An arginine beside a run of helical leucines and alanines marks the site addressed here, on an AraC family transcriptional regulator from Bacillales, possibly a single domain of it. The binder is an 87-residue helical miniprotein. All structures and outcomes come from computational prediction, and real binding may differ.

Target: MYDSEVTQKVIAFIERNLTEDLQLNSFPAVTGYSKHHWLRVFKQETGKSIGEYIRIRRLAMAATLLLHSEKLLITIAFYFTFNHRKHSRDV

Starting binder: MSWEEIEKILGDKDLKGKREEKIEKAKRLIKLDFRDMTDELSEEDISEIEEKLDKTDDPEKLAKIVKLLGEENPDDKFKERVLKILE

This is the structural model for those sequences.
Amino acid sequence: MYDSEVTQKVIAFIERNLTEDLQLNSFPAVTGYSKHHWLRVFKQETGKSIGEYIRIRRLAMAATLLLHSEKLLITIAFYFTFNHRKHSRDV
Amino acid sequence: MSWEEIEKILGDKDLKGKREEKIEKAKRLIKLDFRDMTDELSEEDISEIEEKLDKTDDPEKLAKIVKLLGEENPDDKFKERVLKILE
């Protein structure tokens, strides 16, 4: 199994389980890789630790869900939180 | 920037469901982030924050919490800021 394929499998698991309590032992075994090995690979491939990746994704999904509940100026503020310093926009 | 451009950037395939379900899912994600902040917050602080989150259905307050959580470095006034938003 290639390192990019391992990373994609881990990402897919994270994405399907963002609302679950994801501990290191929650992840399925990856054939040919120890946990320390695929954690290192994950950071090399994504540029982020697995914990940092999960956190960023959870916050992004929370922002997206709140966006679609309201269609508000909140949308623009959240976009700027994840890409820039926070800004509000005039209506 | 249009609504459509923002949706493309944020990704939208997890946006199905009723308004209340989206708010509750967002709360779940927020609570999970607070539960991971054991270096910054005590168990009592986390429990208090979770109780107040459960009582709010205001997406603007929840949005302010997500925004605060996205800031780089929580400081020693972080809990105070959270609780003020959730008042």
């Amino acid at each position: 199994m290639y390192d990019s394929e391992v990373t994609q499998k881990v990402i897919a698991f994270i994405e399907r389980n963002l609302t679950e309590d994801l501990q290191l032992n929650s992840f399925p075994a990856v054939t040919g890789y120890s946990k320390h090995h695929w954690l290192r690979v994950f950071k090399q491939e994504t540029g982020k630790s697995i914990g940092e990746y999960i956190r960023i994704r959870r916050l992004a999904m929370a922002a997206t869900l709140l966006l679609h509940s309201e269609k508000l100026l909140i949308t623009i503020a959240f976009y700027f939180t994840f890409n820039h310093r926070k800004h509000s926009r005039d209506v | 920037m249009s609504w459509e451009e923002i949706e493309k950037i944020l990704g939208d395939k997890d946006l199905k469901g009723k308004r209340e379900e989206k708010i509750e899912k967002a709360k779940r994600l927020i609570k999970l982030d607070f539960r991971d902040m054991t270096d910054e917050l005590s168990e009592e602080d986390i429990s208090e924050i979770e109780e107040k989150l459960d009582k709010t259905d205001d997406p603007e307050k929840l949005a302010k919490i997500v925004k605060l959580l996205g800031e780089e470095n929580p400081d020693d006034k972080f809990k105070e800021r959270v609780l003020k938003i959730l008042e």

At the start, the binder's second helix runs from target H68 and L65, past A62, to R58 and the T19 loop, while its fourth helix meets target L59 and L66. Mutations always refer to the binder, and each design is built on and compared with the best design so far.

L15I/R28F/I30P scores far below the starting design, and no reliable pose emerges. Binder L15 lay against target T64 and H68, and binder R28 hydrogen-bonded to the target's T19 backbone. Phenylalanine cannot supply that bond, and proline may disrupt the second helix, but the effects cannot be separated.

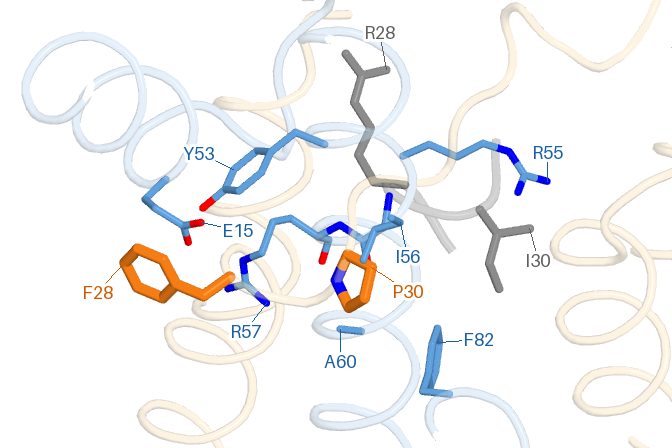
R28F/I30P on the earlier pose near target R55, I56 and R57, with old side chains gray, new ones orange and target residues blue. Here and below, any dashes link polar atoms that lie close in one sampled model; the description keeps to bonds found in a majority of the models.

With R28E/L68F/G70P, predicted binding is much weaker and the placement uncertain. Glutamate reverses the charge of the binder's hydrogen-bond donor to target T19. Binder L68 had no consistent contact and G70 only grazed target L59, so their replacements may instead distort the fourth helix.

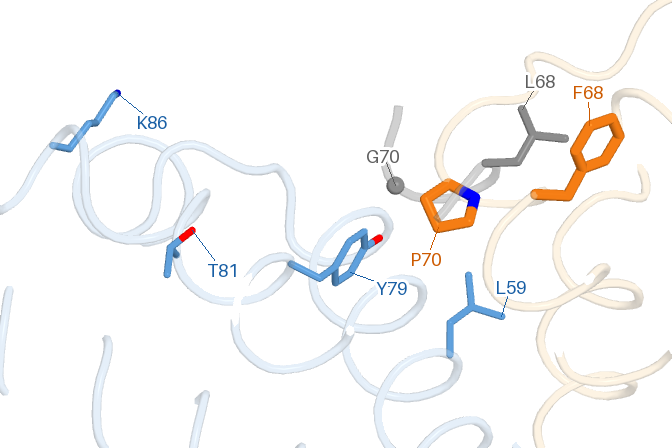
G70P/L68F with target L59, Y79, T81 and K86.

E7Y/L15Q/A26W is predicted to be severely damaging and yields no dependable complex. Binder A26 sat against target A62, L65 and L66, where tryptophan probably lacks room. Glutamine also makes binder position 15 polar, while binder E7 had only brushed target H68.

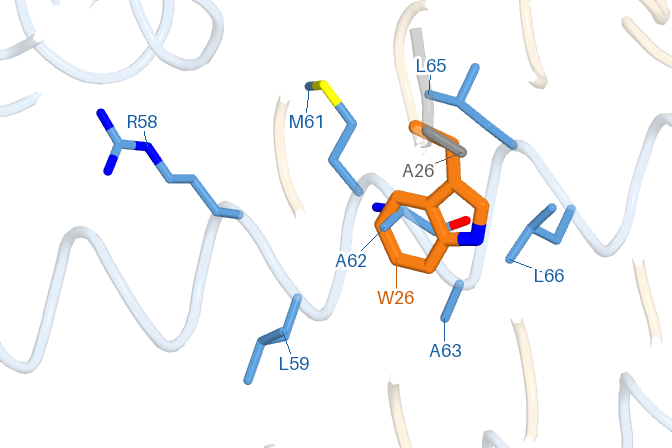
A26W on the earlier pose, with target A62, L65 and L66.

K22E/L29I/I30N is far inferior by the score, with no trustworthy pose. Binder K22 rested on target L65 and H68, and binder L29 nestled among target L18, T19, R58, M61 and A62. Isoleucine's branch near the backbone may fit that hollow poorly, although the charge reversal or the polar replacement of binder I30 could also contribute.

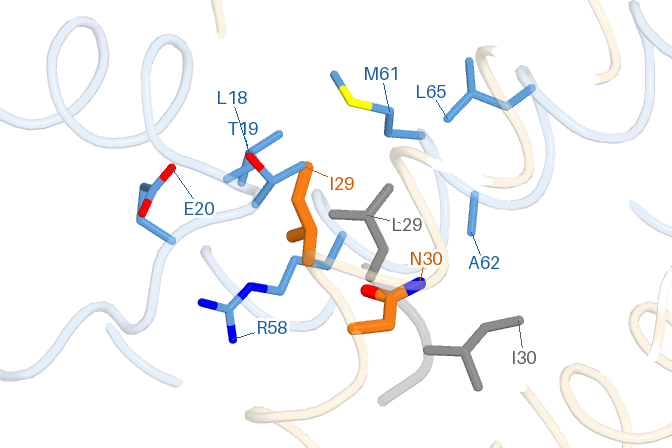
L29I/I30N on the earlier pose, with target L18, T19, R58, M61 and A62.

I23K/R28K is predicted to be tolerated, scoring about level, and is not kept. Binder K28 still leans on target T19 without the hydrogen bond, suggesting that this bond is dispensable. Binder position 23 loses its faint touch on target S69, and the shifted pose gives up contacts with target M61, H68 and S69 elsewhere.

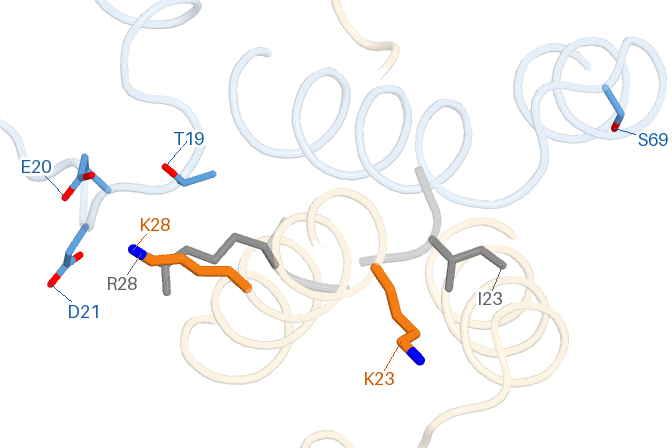
R28K/I23K with target T19, E20, D21 and S69.

Predicted binding falls steeply with D33K/L68I/L69M, which cannot be placed reliably. Binder D33 formed a salt bridge with target R55, which lysine would be expected to repel. Methionine may also unsettle binder position 69, where leucine lay on target L59 and the backbone hydrogen-bonded to target R55.

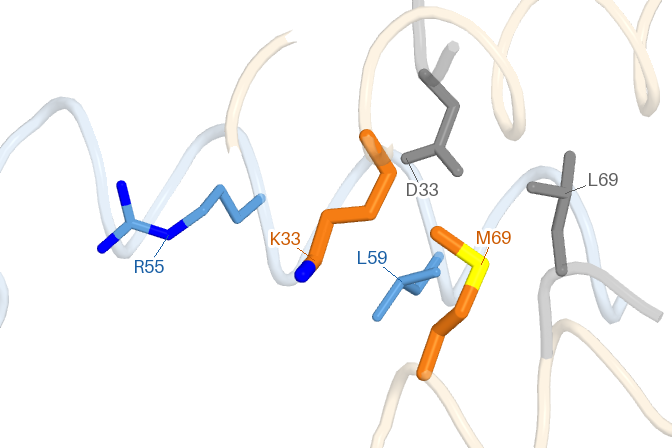
D33K/L69M with target R55 and L59.

A26V/L29I/V66F scores far below the starting design and has no credible pose. Two β-branched residues, less favorable in helices, now occupy the binder positions facing target A62. Phenylalanine also adds bulk where binder V66 met target L59 and F78, so crowding is plausible at several points.

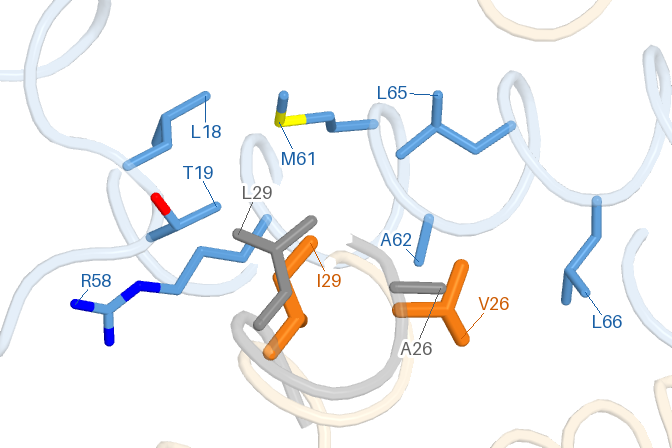
L29I/A26V with target L18, T19, M61, A62, L65 and L66.

K16E/K22L/K77G scores above the starting design and becomes the best design so far. Where lysine touched target L65 and H68, binder L22 meets H68, S69 and L72, a surface that plausibly suits an uncharged side chain. Binder E16 only skims target I76, and G77 makes no lasting contact. The pose shifts, bringing binder L15 onto target I76 and binder R19 onto target L72 and L73, while contacts with target M61, H68 and T19 are lost elsewhere. No single mutation can be credited.

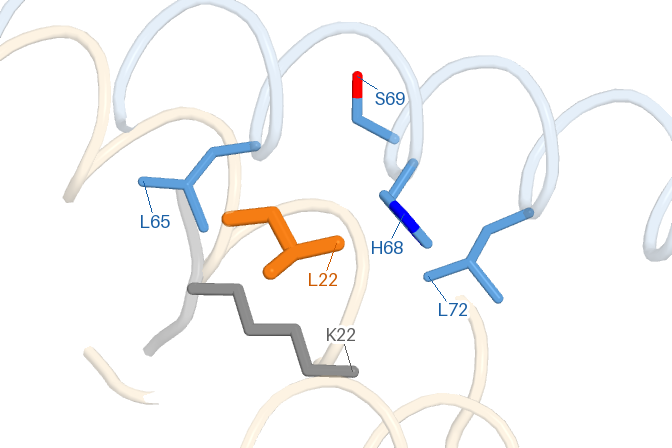
K22L with target L65, H68, S69 and L72.

L32D/A63Y is predicted to be highly damaging, leaving the binding mode unresolved. Binder L32 covered target T19, E20, D21 and R58, so aspartate removes nonpolar surface and puts a negative charge near two acids. Tyrosine greatly enlarges binder position 63, which had scarcely reached target L66.

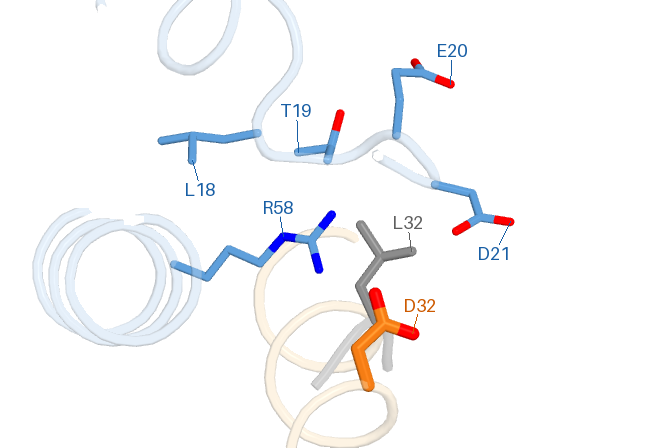
L32D with target T19, E20, D21 and R58.

For A26V/L32V, predicted binding is far weaker, with no convincing pose. Valine may be too wide at binder position 26, against target A62, L65 and L66, and too short at position 32 to reach across the target's T19 loop and R58.

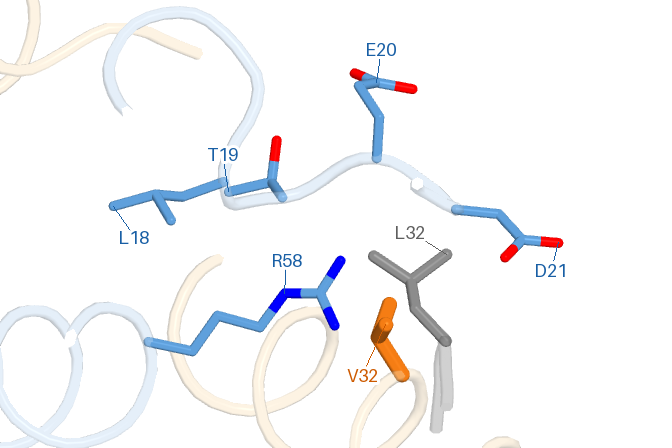
L32V with target T19, E20, D21 and R58.

E16L/L32F/V66E is greatly inferior by the score and gives no reliable arrangement. Glutamate puts a charge where binder V66 lay against target L59, probably a costly burial. The aromatic ring at binder position 32 and the change at 16, on the fringe of target I76, cannot be judged separately.

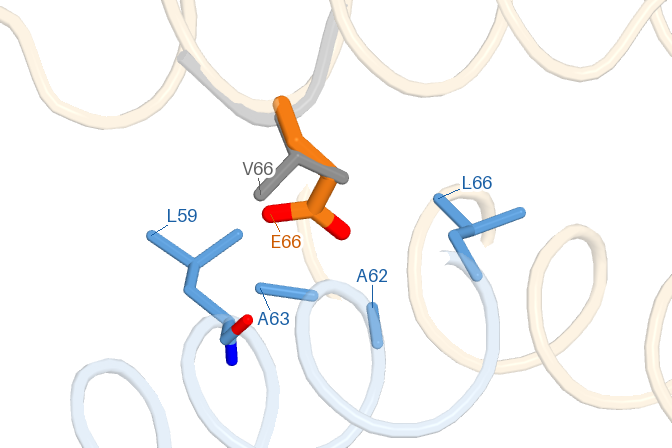
V66E on the earlier pose, with target L59, A62, A63 and L66.

L22F/A26H scores far below the best design so far, and its pose is indeterminate. Rings replace binder L22, beside target H68, S69 and L72, and binder A26. Histidine seems particularly ill suited to the close, nonpolar space at target A62, L65 and L66.

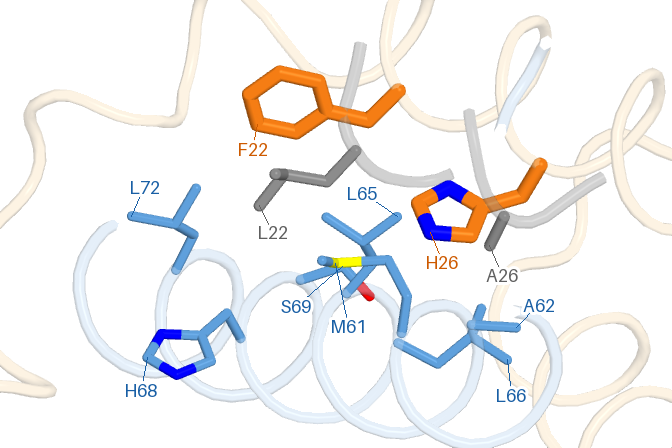
L22F/A26H on the earlier pose, with target A62, L65, L66, H68 and L72.

Predicted binding is weaker with I6V/L22V. Binder V22 touches target L65 and H68 but lacks leucine's contacts with S69 and L72, consistent with its shorter reach. Binder position 6 has no stable target contact before or after.

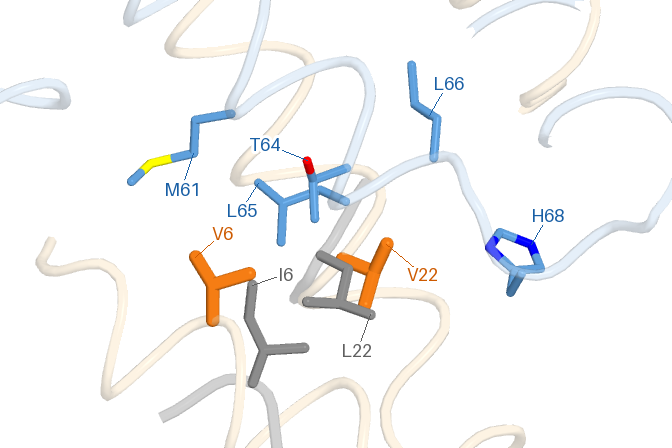
L22V/I6V with the old binder laid onto the new pose, near target T64, L65 and H68.

K67E/D76E is predicted to be tolerated, with essentially no change, and is not adopted. Neither binder position holds a contact with the target in either form, which may explain why even a charge reversal matters little.

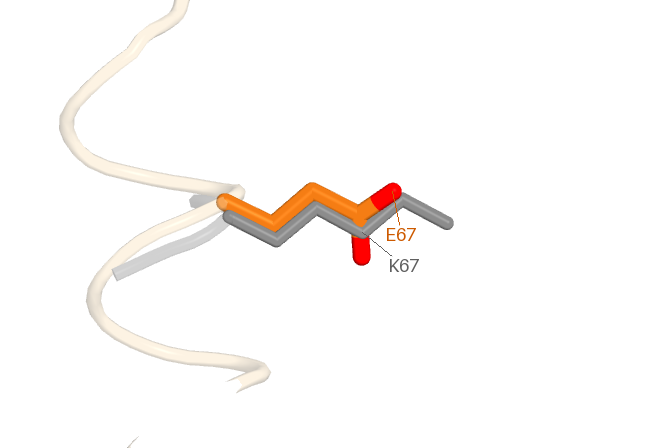
K67E, with no target residue near enough to be drawn.

L32D/D36W is inferior by the score. Binder D32 takes over the salt bridge to target R58 from D36, while W36 finds no stable partner. Leucine's coverage of the target loop disappears, as do the contacts of binder R28 with target T19 and binder L29 with target L18. Relocating the salt bridge apparently does not repay the lost packing.

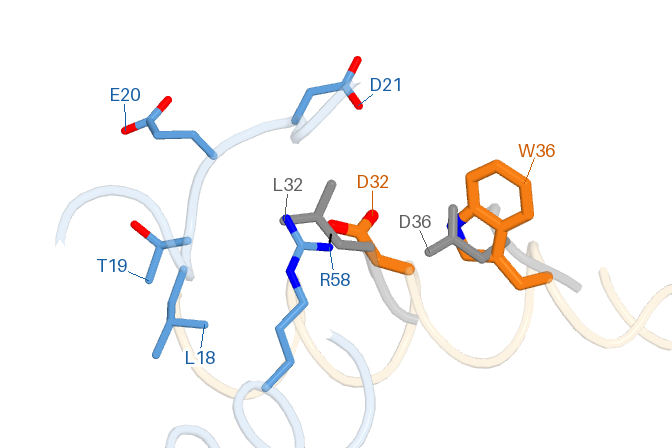
L32D/D36W with target L18, T19, E20, D21 and R58.

D33T/A63M is predicted to be advantageous and is carried forward. Binder T33 stays against target R55 without the salt bridge, so an acid seems unnecessary there. Binder M63 reaches target A63, L66 and L67, where alanine only grazed L66. Flexible methionine may fill this nonpolar patch in a way that the rigid ring of tyrosine could not, though neither mutation is tested alone.

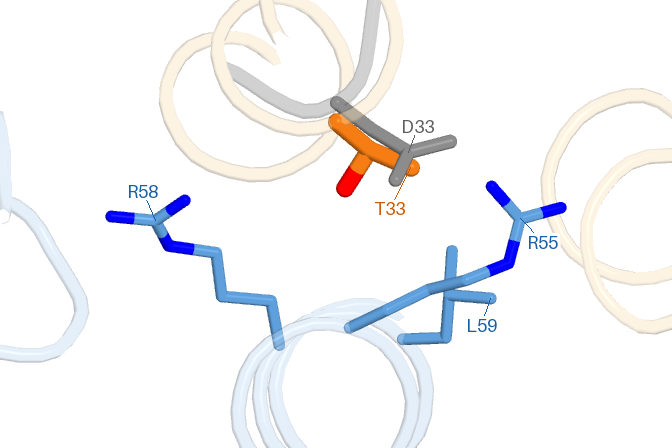
D33T with target R55, R58 and L59.

I6V/L15W scores about level with the best design so far and is set aside. Binder W15 rests on target I76 just as leucine did, and V6 loses a marginal touch on target Y79. That I6V is tolerated here points toward L22V as the cause of the earlier decline.

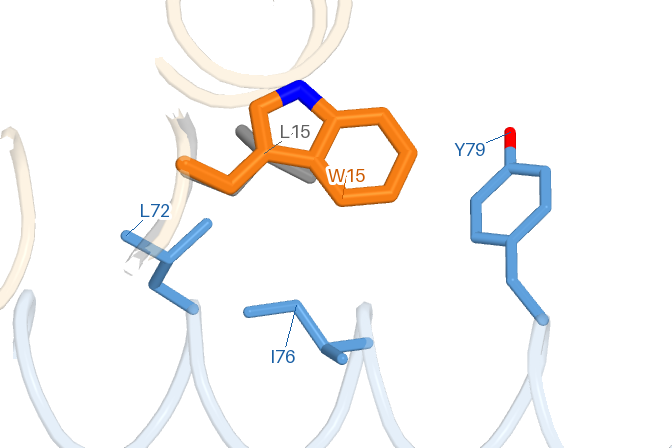
L15W with target L72, I76 and Y79.

Predicted binding is essentially unchanged by L10F/L22F, which is not retained. Binder F22 adds target L65 and L72 to leucine's contacts with H68 and S69, while binder F10 loses leucine's hold on target T75 and Y79. Gain and loss may cancel. Since F22 fits here, A26H is the likelier source of the drop with L22F/A26H.

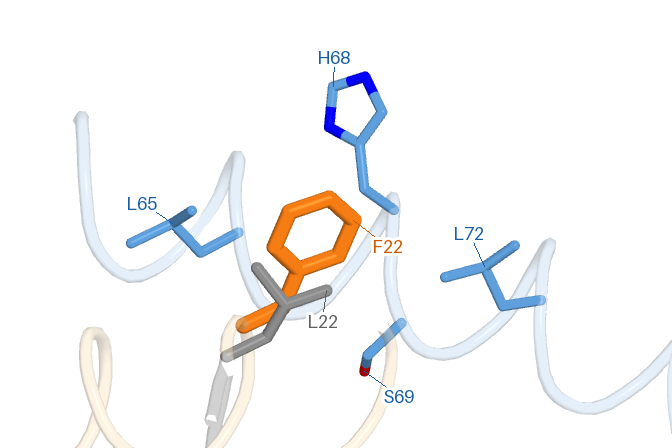
L22F with target L65, H68, S69 and L72.

A26L/L29F/G70A is predicted to be severely damaging, with no dependable pose. All three side chains grow: binder position 26 against target A62, L65 and L66, position 29 in the hollow by target L18, R58 and M61, and position 70 near target L59. Overfilling is a reasonable inference.

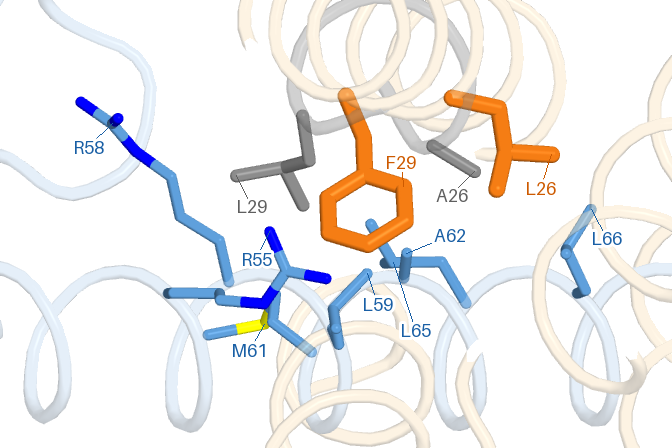
L29F/A26L on the earlier pose, with target R58, M61, A62, L65 and L66.

The best design overall carries K16E/K22L/D33T/A63M/K77G. It scores far above the starting design, and its interface is predicted with confidence.

Final binder: MSWEEIEKILGDKDLEGKREELIEKAKRLIKLTFRDMTDELSEEDISEIEEKLDKTDDPEKLMKIVKLLGEENPDDGFKERVLKILE

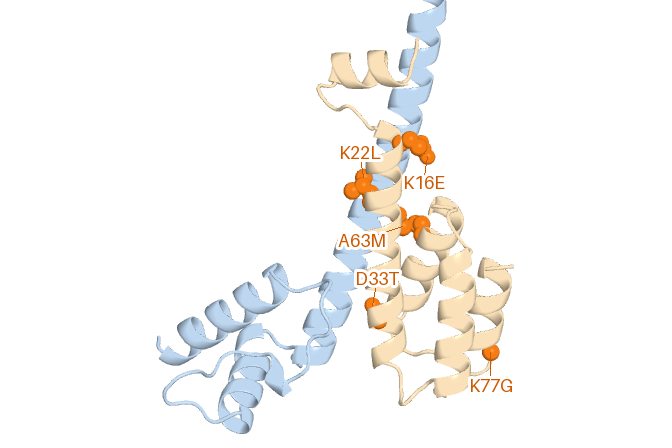
The final complex, with the target pale blue, the binder pale orange and side chains that differ from the start as orange spheres.

The predictions favor a closely fitted nonpolar center, with binder A26 against target A62, L65 and L66, and binder L29 among target L18, T19, R58, M61 and A62. Every design that alters either position scores far lower, although always with other mutations present. Binder L32 is favored over the target's T19 loop, with binder D36 pairing with target R58. Binder position 28 accepts arginine or lysine beside target T19, and position 33 accepts threonine or aspartate against target R55.

Toward target H68 and S69, the predictions favor leucine or phenylalanine over valine at binder position 22, while position 15 accepts leucine or tryptophan on target I76. Binder R19 and L10 extend the interface to target L72, L73, T75 and Y79. On the binder's fourth helix, L62 and M63 cover target L66, while V66 and L69 cover target L59. The changes to avoid, as inferred from combined mutations, are added bulk or β-branching at binder positions 26 and 29, replacement of L32, positive charge facing target R55, negative charge against target L59, and proline within the contacting helices.